Designing a minibinder against ribosomal protein uL24

The target is large ribosomal subunit protein uL24 from Clostridium perfringens.

Target sequence: MKVHVRKNDTVVVISGKDKGKTGEVLRVIPKTGKVVVKGVNLVKKHQKPNRQNMQGGIIEMEAAINSSKVMLFCEKCKKATRISHKLLEDGAKVRVCKKCGETF

Starting binder: SRLRRLIREFAKAVEEEVDEDDPDDLEVYRFMQRMQRTRYSLEELKEALVEFYEAGKKLGFSAEIMEPLDELWDEVLEELRRERRRQ

Computed backbone of the complex, before any changes:
């Protein structure tokens, strides 16, 4: 399944409990069409003490969300944007903001 | 049997997230394949799991991988503790 965002993109959540949050994409999961976004869809787990963490406790970790819930954030427009593609002079294909043409 | 179940759950979580076609993930994918083919002692498995924790820190594994990893880690430590008490 193809995902429209890449690792290190800044995205904004457009639906669900985290709507309106922005964050950096930490991972893309093409097999399930999901993404992991820093600070988004945090889950709490109770970690037992072990050799690596003698104290244990409650920690938060990002769980994946469906990529349909995010859009790229255009820094120039300061808004969520859809993606267009543009060919560079060397034949490379780049993603651009549909509104302003800024490259990602 | 519990250990074997936790290994399978961890392997499934890794396979769902880790992309063998992504160069950053490729080493992790290959390491998981070796771990599934190889009979490890408890100490060897513990060392393998340390490698997965380091990879997770570097590559930003999601909670879907890290939770099974933590469960497997805890079980390995418990089995090592049981083995040592019998000696």

Every structure and every judgment about binding here is computed rather than measured.

1. Q: How does Glu64Trp, in the binder's helix 4, compare with the starting design?
A: It underperforms in silico, so the start remains the running best. Glu64 rests against target Ala63 and hydrogen-bonds to the backbone of target Ala64. With tryptophan the binder cannot be placed reliably, perhaps because the bulky ring cannot reproduce that bond.

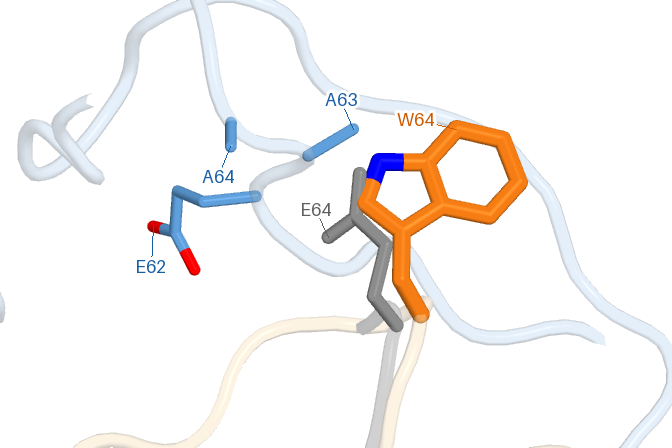
Glu64Trp beside target Glu62, Ala63 and Ala64, with the old side chain gray, the new one orange and target residues blue. In every panel, a dashed line is a polar contact in that particular model; some don't hold up in repeat predictions, and the text doesn't count them.

2. Q: What does the loop replacement Asp19Glu do?
A: The variant underperforms in silico and is dropped. Asp19 only grazes target Pro30, yet the longer acid leaves the binding mode uncertain. So faint a contact does not explain the loss.

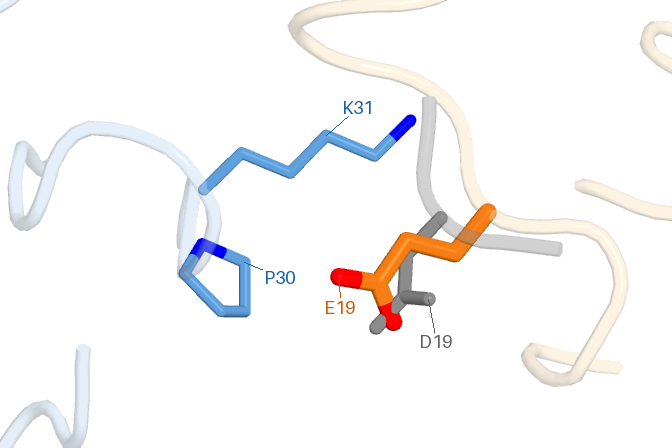
Asp19Glu near target Pro30 and Lys31.

3. Q: What about Glu20Phe, next along the loop?
A: It ties with the running best and is not kept. Neither side chain steadily contacts the target. Elsewhere, target Lys31 trades a backbone hydrogen bond with binder Glu15 for packing and a salt bridge with binder Glu16.

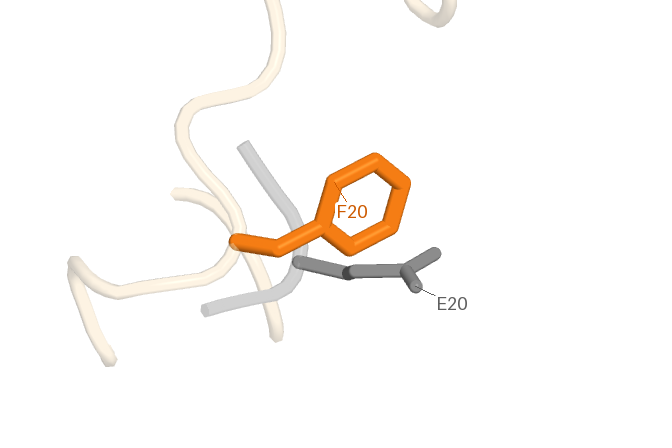
Glu20Phe, with no target residue close enough to draw.

4. Q: How does Asp70Met fare in helix 4?
A: It outperforms the start in silico and becomes the running best. A salt bridge to target Lys45 gives way to packing against target Gln47 and Pro49, and the binder shifts position. A long, nonpolar side chain probably covers this surface better than a short acid.

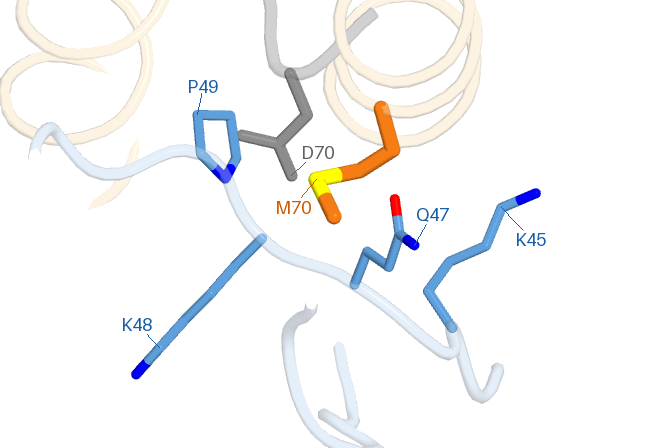
Asp70Met with target Lys45, Gln47, Lys48 and Pro49.

5. Q: What follows from combining Glu17Leu (helix 1), Val50Ile and Leu59Ala (helix 3), and Glu67Arg (helix 4)?
A: The set underperforms badly in silico and is discarded. Beforehand, Glu17 lies against target Arg27 and Ile29, forming a salt bridge with the arginine, to which Leu59 makes a backbone hydrogen bond. Val50 meets target Asn50 and Arg51, and Glu67 meets target Lys45. Afterward, no dependable complex emerges. Removing acids beside basic residues may be costly, but no replacement is isolated.

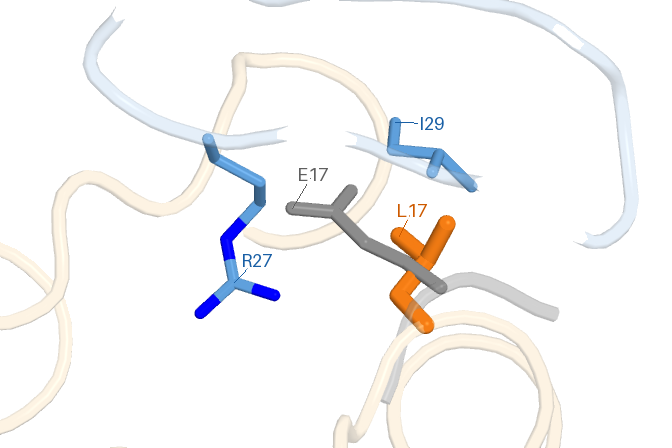
Glu17Leu with target Arg27 and Ile29.

6. Q: How do Glu16Pro (helix 1), Asp25Tyr (helix 2), Phe61Tyr (loop) and Leu77Ala (helix 4) perform together?
A: They underperform in silico, and the running best stands. There, Asp25 forms a salt bridge with target Arg27, which Phe61 also leans on. Glu16 brushes target Ile29, Lys31 and Thr32, and Leu77 brushes target Gln47. The variant's placement is uncertain; losing the acid or putting proline in a helix could each contribute.

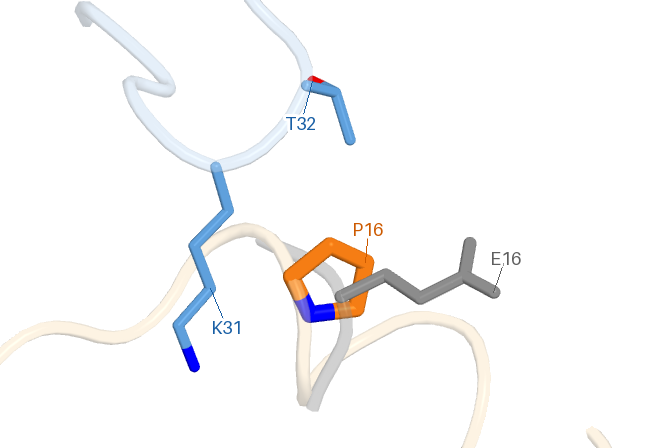
Glu16Pro near target Lys31 and Thr32.

7. Q: What does the charge reversal Lys46Glu do in helix 3?
A: It outperforms the running best by a wide margin in silico and takes its place. Lys46 has no lasting target contact, whereas Glu46 forms a salt bridge with target Arg51, plausibly turning repulsion into attraction. Binder Tyr53 and Glu54 also engage target Gln52, while binder Glu67 takes over from Met66 against target Met61.

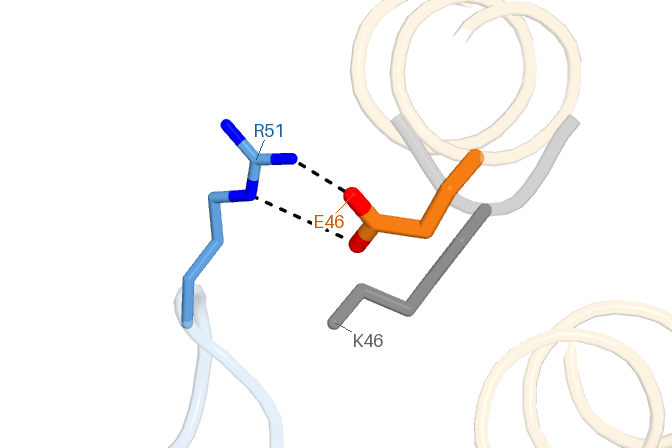
Lys46Glu with target Arg51.

8. Q: What happens with Asp19Ser (loop), Asp25Lys (helix 2), and Glu46Arg and Glu54Leu (helix 3)?
A: In silico this variant underperforms severely, and it is dropped. Asp19 skims target Lys31, Asp25 and Glu46 pair with target Arg27 and Arg51 respectively, and Glu54 hydrogen-bonds to target Gln52. The variant has no trustworthy docked arrangement. Positive charges facing both arginines are a likely cause, though the effects cannot be separated.

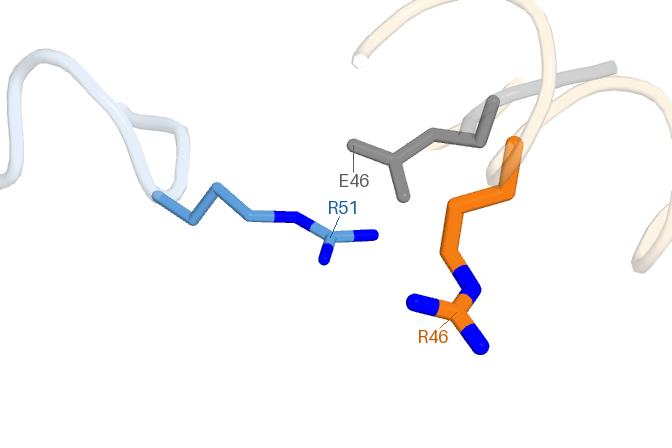
Glu46Arg with target Arg51, the variant overlaid on the earlier design's pose.

9. Q: How does the loop replacement Val18Glu fare?
A: It underperforms heavily in silico and is set aside. Val18 makes a backbone hydrogen bond to target Lys31; with glutamate, the binder's position is unresolved. A backbone bond does not explain a side-chain preference, though valine may help shape the loop.

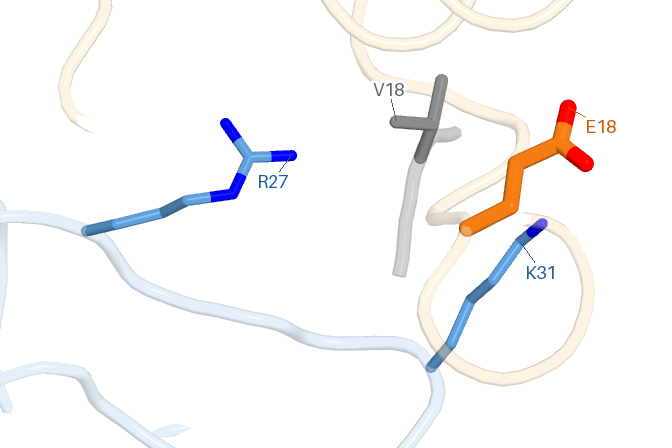
Val18Glu with target Arg27 and Lys31, overlaid on the earlier design's pose.

10. Q: What does Glu64Asp do in helix 4?
A: The shorter acid underperforms in silico, so Glu64 stays. Aspartate loses the packing against target Ala63 and the hydrogen bond to the backbone of target Ala64, which it now scarcely reaches. Since the charge is unchanged, length appears to matter.

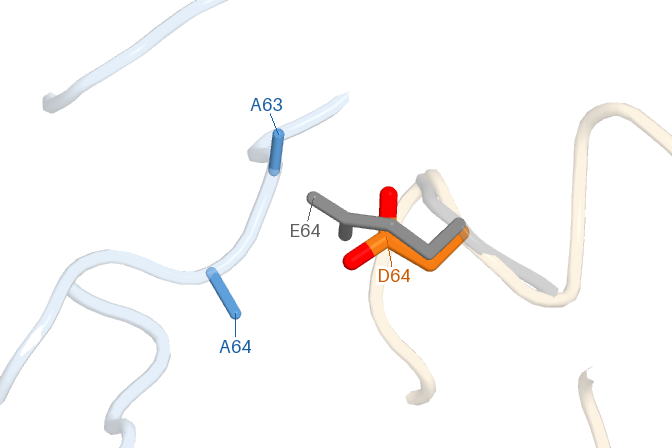
Glu64Asp with target Ala63 and Ala64.

11. Q: How does Phe61Met, in the loop before helix 4, compare?
A: It comes out about level and is not adopted. Both side chains lie against target Arg27, suggesting that a ring is not essential. A salt bridge between binder Glu47 and target Arg51 disappears without evident cost.

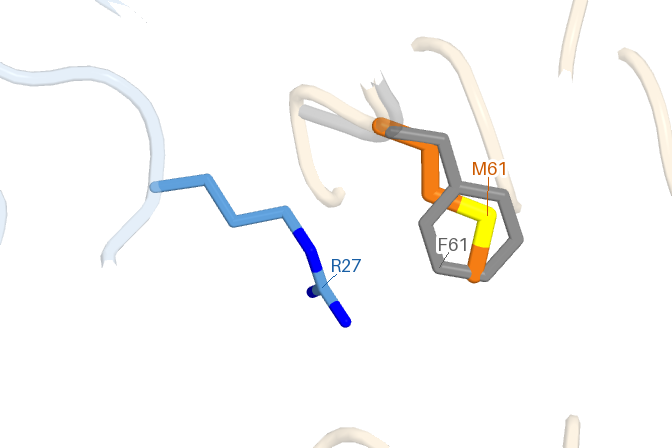
Phe61Met with target Arg27.

12. Q: What comes of Gly60His in that loop, plus Glu64Gln, Ile65Val and Glu67Ile in helix 4?
A: Together they outperform the running best in silico, and all are carried forward. His60 settles against target Leu26, which glycine only grazes. Gln64 keeps glutamate's contacts and adds packing with target Ala64. Ile67 retains target Met61 and adds target Lys45, while position 65 makes no steady contact either way. Elsewhere, binder Glu17, Asp19 and Ser62 gain contacts with target Arg27, Pro30 and Ala64 respectively, and binder Val18 loses its bond to target Lys31. Fuller packing may explain the gain, but no single replacement can be credited.

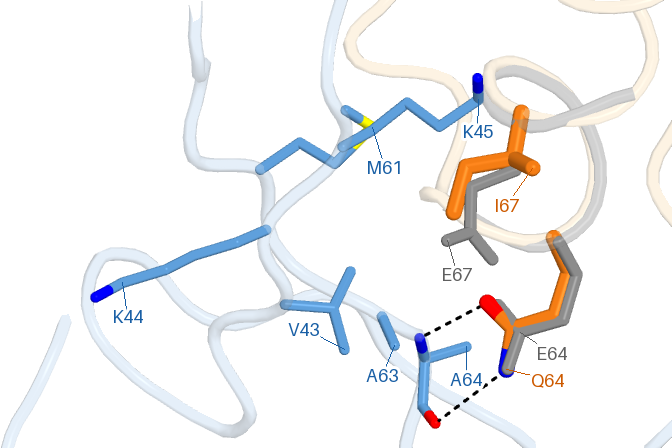
Glu67Ile and Glu64Gln with target Val43, Lys44, Lys45, Met61, Ala63 and Ala64.

13. Q: What does the loop replacement His60Lys do?
A: The prediction hardly moves, and His60 stays. Lysine lies against target Leu26 as histidine does, presumably using its hydrocarbon stem.

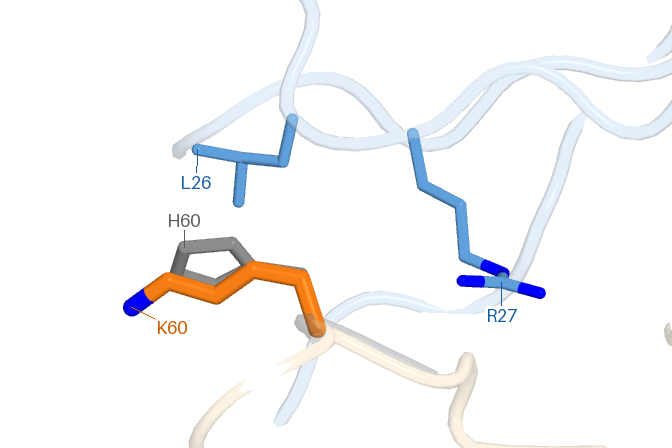
His60Lys with target Leu26 and Arg27.

14. Q: And His60Leu at the same position?
A: It roughly matches the running best, which is retained. Leucine also meets target Leu26, so this contact seems to tolerate varied chemistry. Binder Glu20 gains packing with target Lys31, while binder Ser62 loses it with target Ala64.

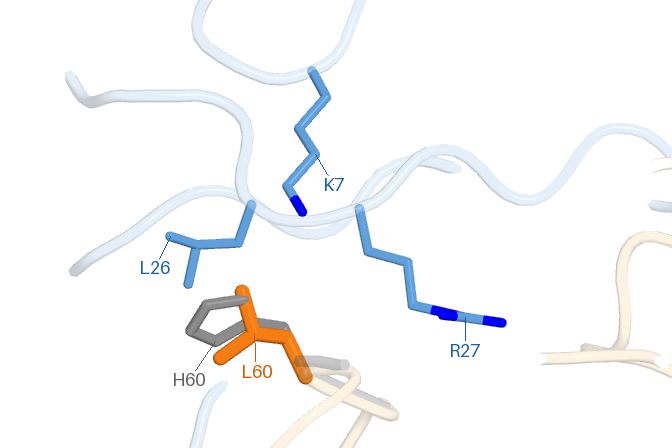
His60Leu with target Lys7, Leu26 and Arg27.

15. Q: How does Met70Phe fare in helix 4?
A: The two perform alike in silico, and Met70 remains. Both cover target Lys45, Gln47, Ile59 and Met61, a patch that apparently accepts either a flexible or an aromatic hydrophobic group.

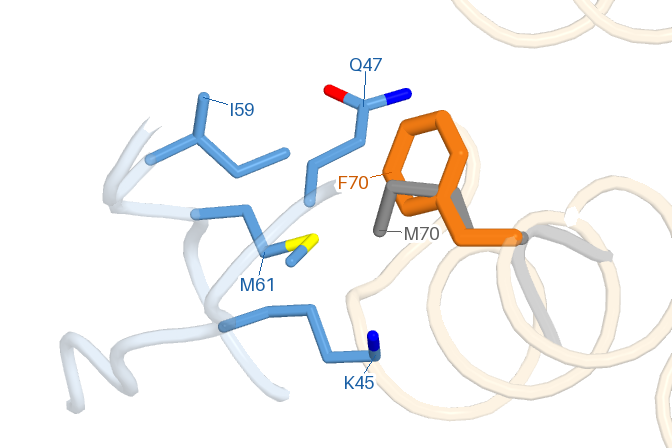
Met70Phe with target Lys45, Gln47, Ile59 and Met61.

16. Q: What about Asp74Glu, one helical turn further on?
A: It makes no clear difference and is not kept. Glutamate still rests on target Lys48, adding a hydrogen bond to its backbone and a salt bridge to target Lys45. The cost of desolvating and ordering a longer side chain may offset these bonds.

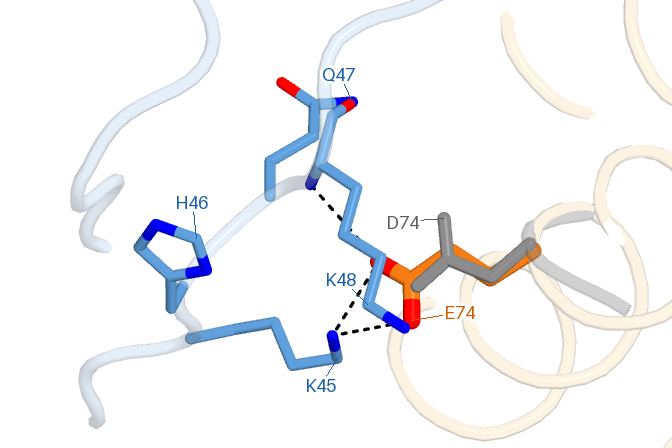
Asp74Glu with target Lys45, His46, Gln47 and Lys48.

17. Q: What does the charge reversal Glu47Lys do in helix 3?
A: The result is about even, so Glu47 stays. Its salt bridge to target Arg51 dwindles to a glancing contact with lysine. That bridge seems dispensable, as variant 11 also suggests, perhaps because binder Glu46 already pairs with the arginine.

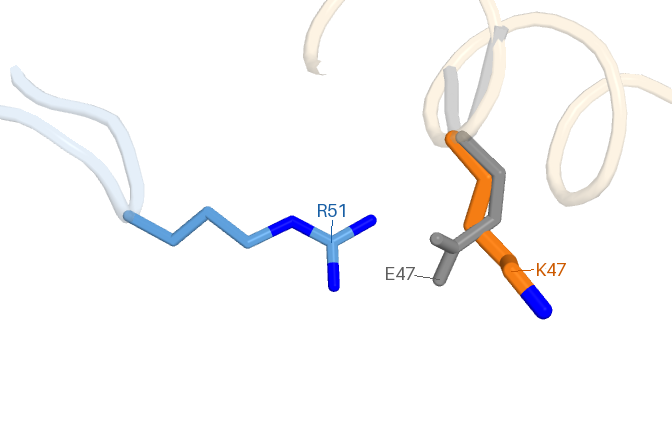
Glu47Lys with target Arg51.

18. Q: How do Glu15Ser and Glu17Leu (helix 1), His60Trp (loop) and Gln64Leu (helix 4) perform together?
A: They underperform sharply in silico and are rejected. In the running best, Glu15 makes a backbone hydrogen bond to target Lys31, Glu17 pairs with target Arg27, His60 meets target Leu26, and Gln64 bonds to the backbone of target Ala64. The variant cannot be positioned with confidence. Leucine can supply neither the salt bridge at 17 nor the side-chain hydrogen bond at 64, but the blame cannot be apportioned.

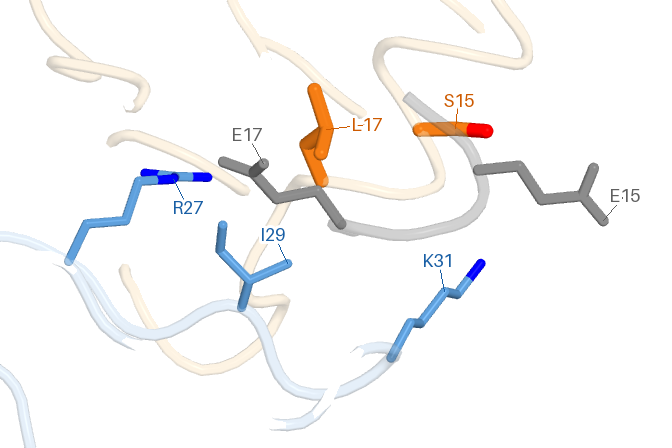
Glu17Leu and Glu15Ser with target Arg27, Ile29 and Lys31.

The overall best is variant 12, which far outperforms the start in silico and has a confidently predicted interface. It carries Lys46Glu, Gly60His, Glu64Gln, Ile65Val, Glu67Ile and Asp70Met.

Final binder: SRLRRLIREFAKAVEEEVDEDDPDDLEVYRFMQRMQRTRYSLEELEEALVEFYEAGKKLHFSAQVMIPLMELWDEVLEELRRERRRQ

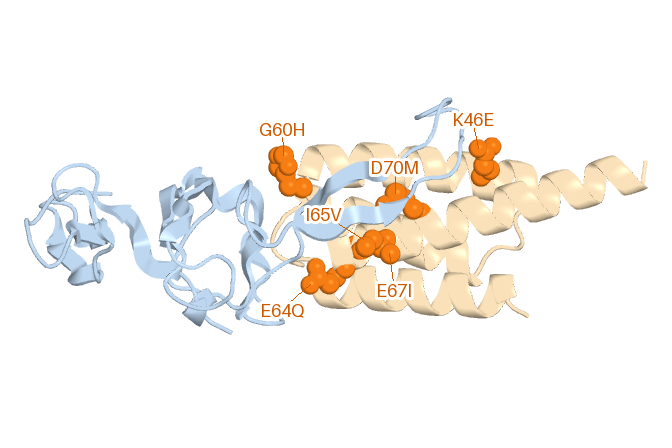
The final complex, with the target pale blue, the binder pale orange and side chains that differ from the start as orange spheres.

The predictions favor a binder that meets this target's arginines with acids and covers its nonpolar surface. The clearest evidence supports glutamate at binder position 46, facing target Arg51, and methionine or phenylalanine at 70, over target Lys45, Gln47, Ile59 and Met61. Position 64 appears to need a polar side chain long enough to reach the backbone of target Ala64, such as glutamate or glutamine. Acids at 17 and 25 beside target Arg27, and isoleucine at 67 against target Lys45 and Met61, are supported only by contacts and grouped replacements.

Binder position 60 accepts histidine, lysine or leucine against target Leu26, and 61 accepts phenylalanine or methionine against target Arg27. Salt bridges from 47 or 74 bring no clear predicted benefit. The predictions disfavor a positive charge at 46, aspartate at 70, tryptophan or aspartate at 64, and glutamate at loop positions 18 or 19, so even on this basic surface an acid's value depends on its placement and reach.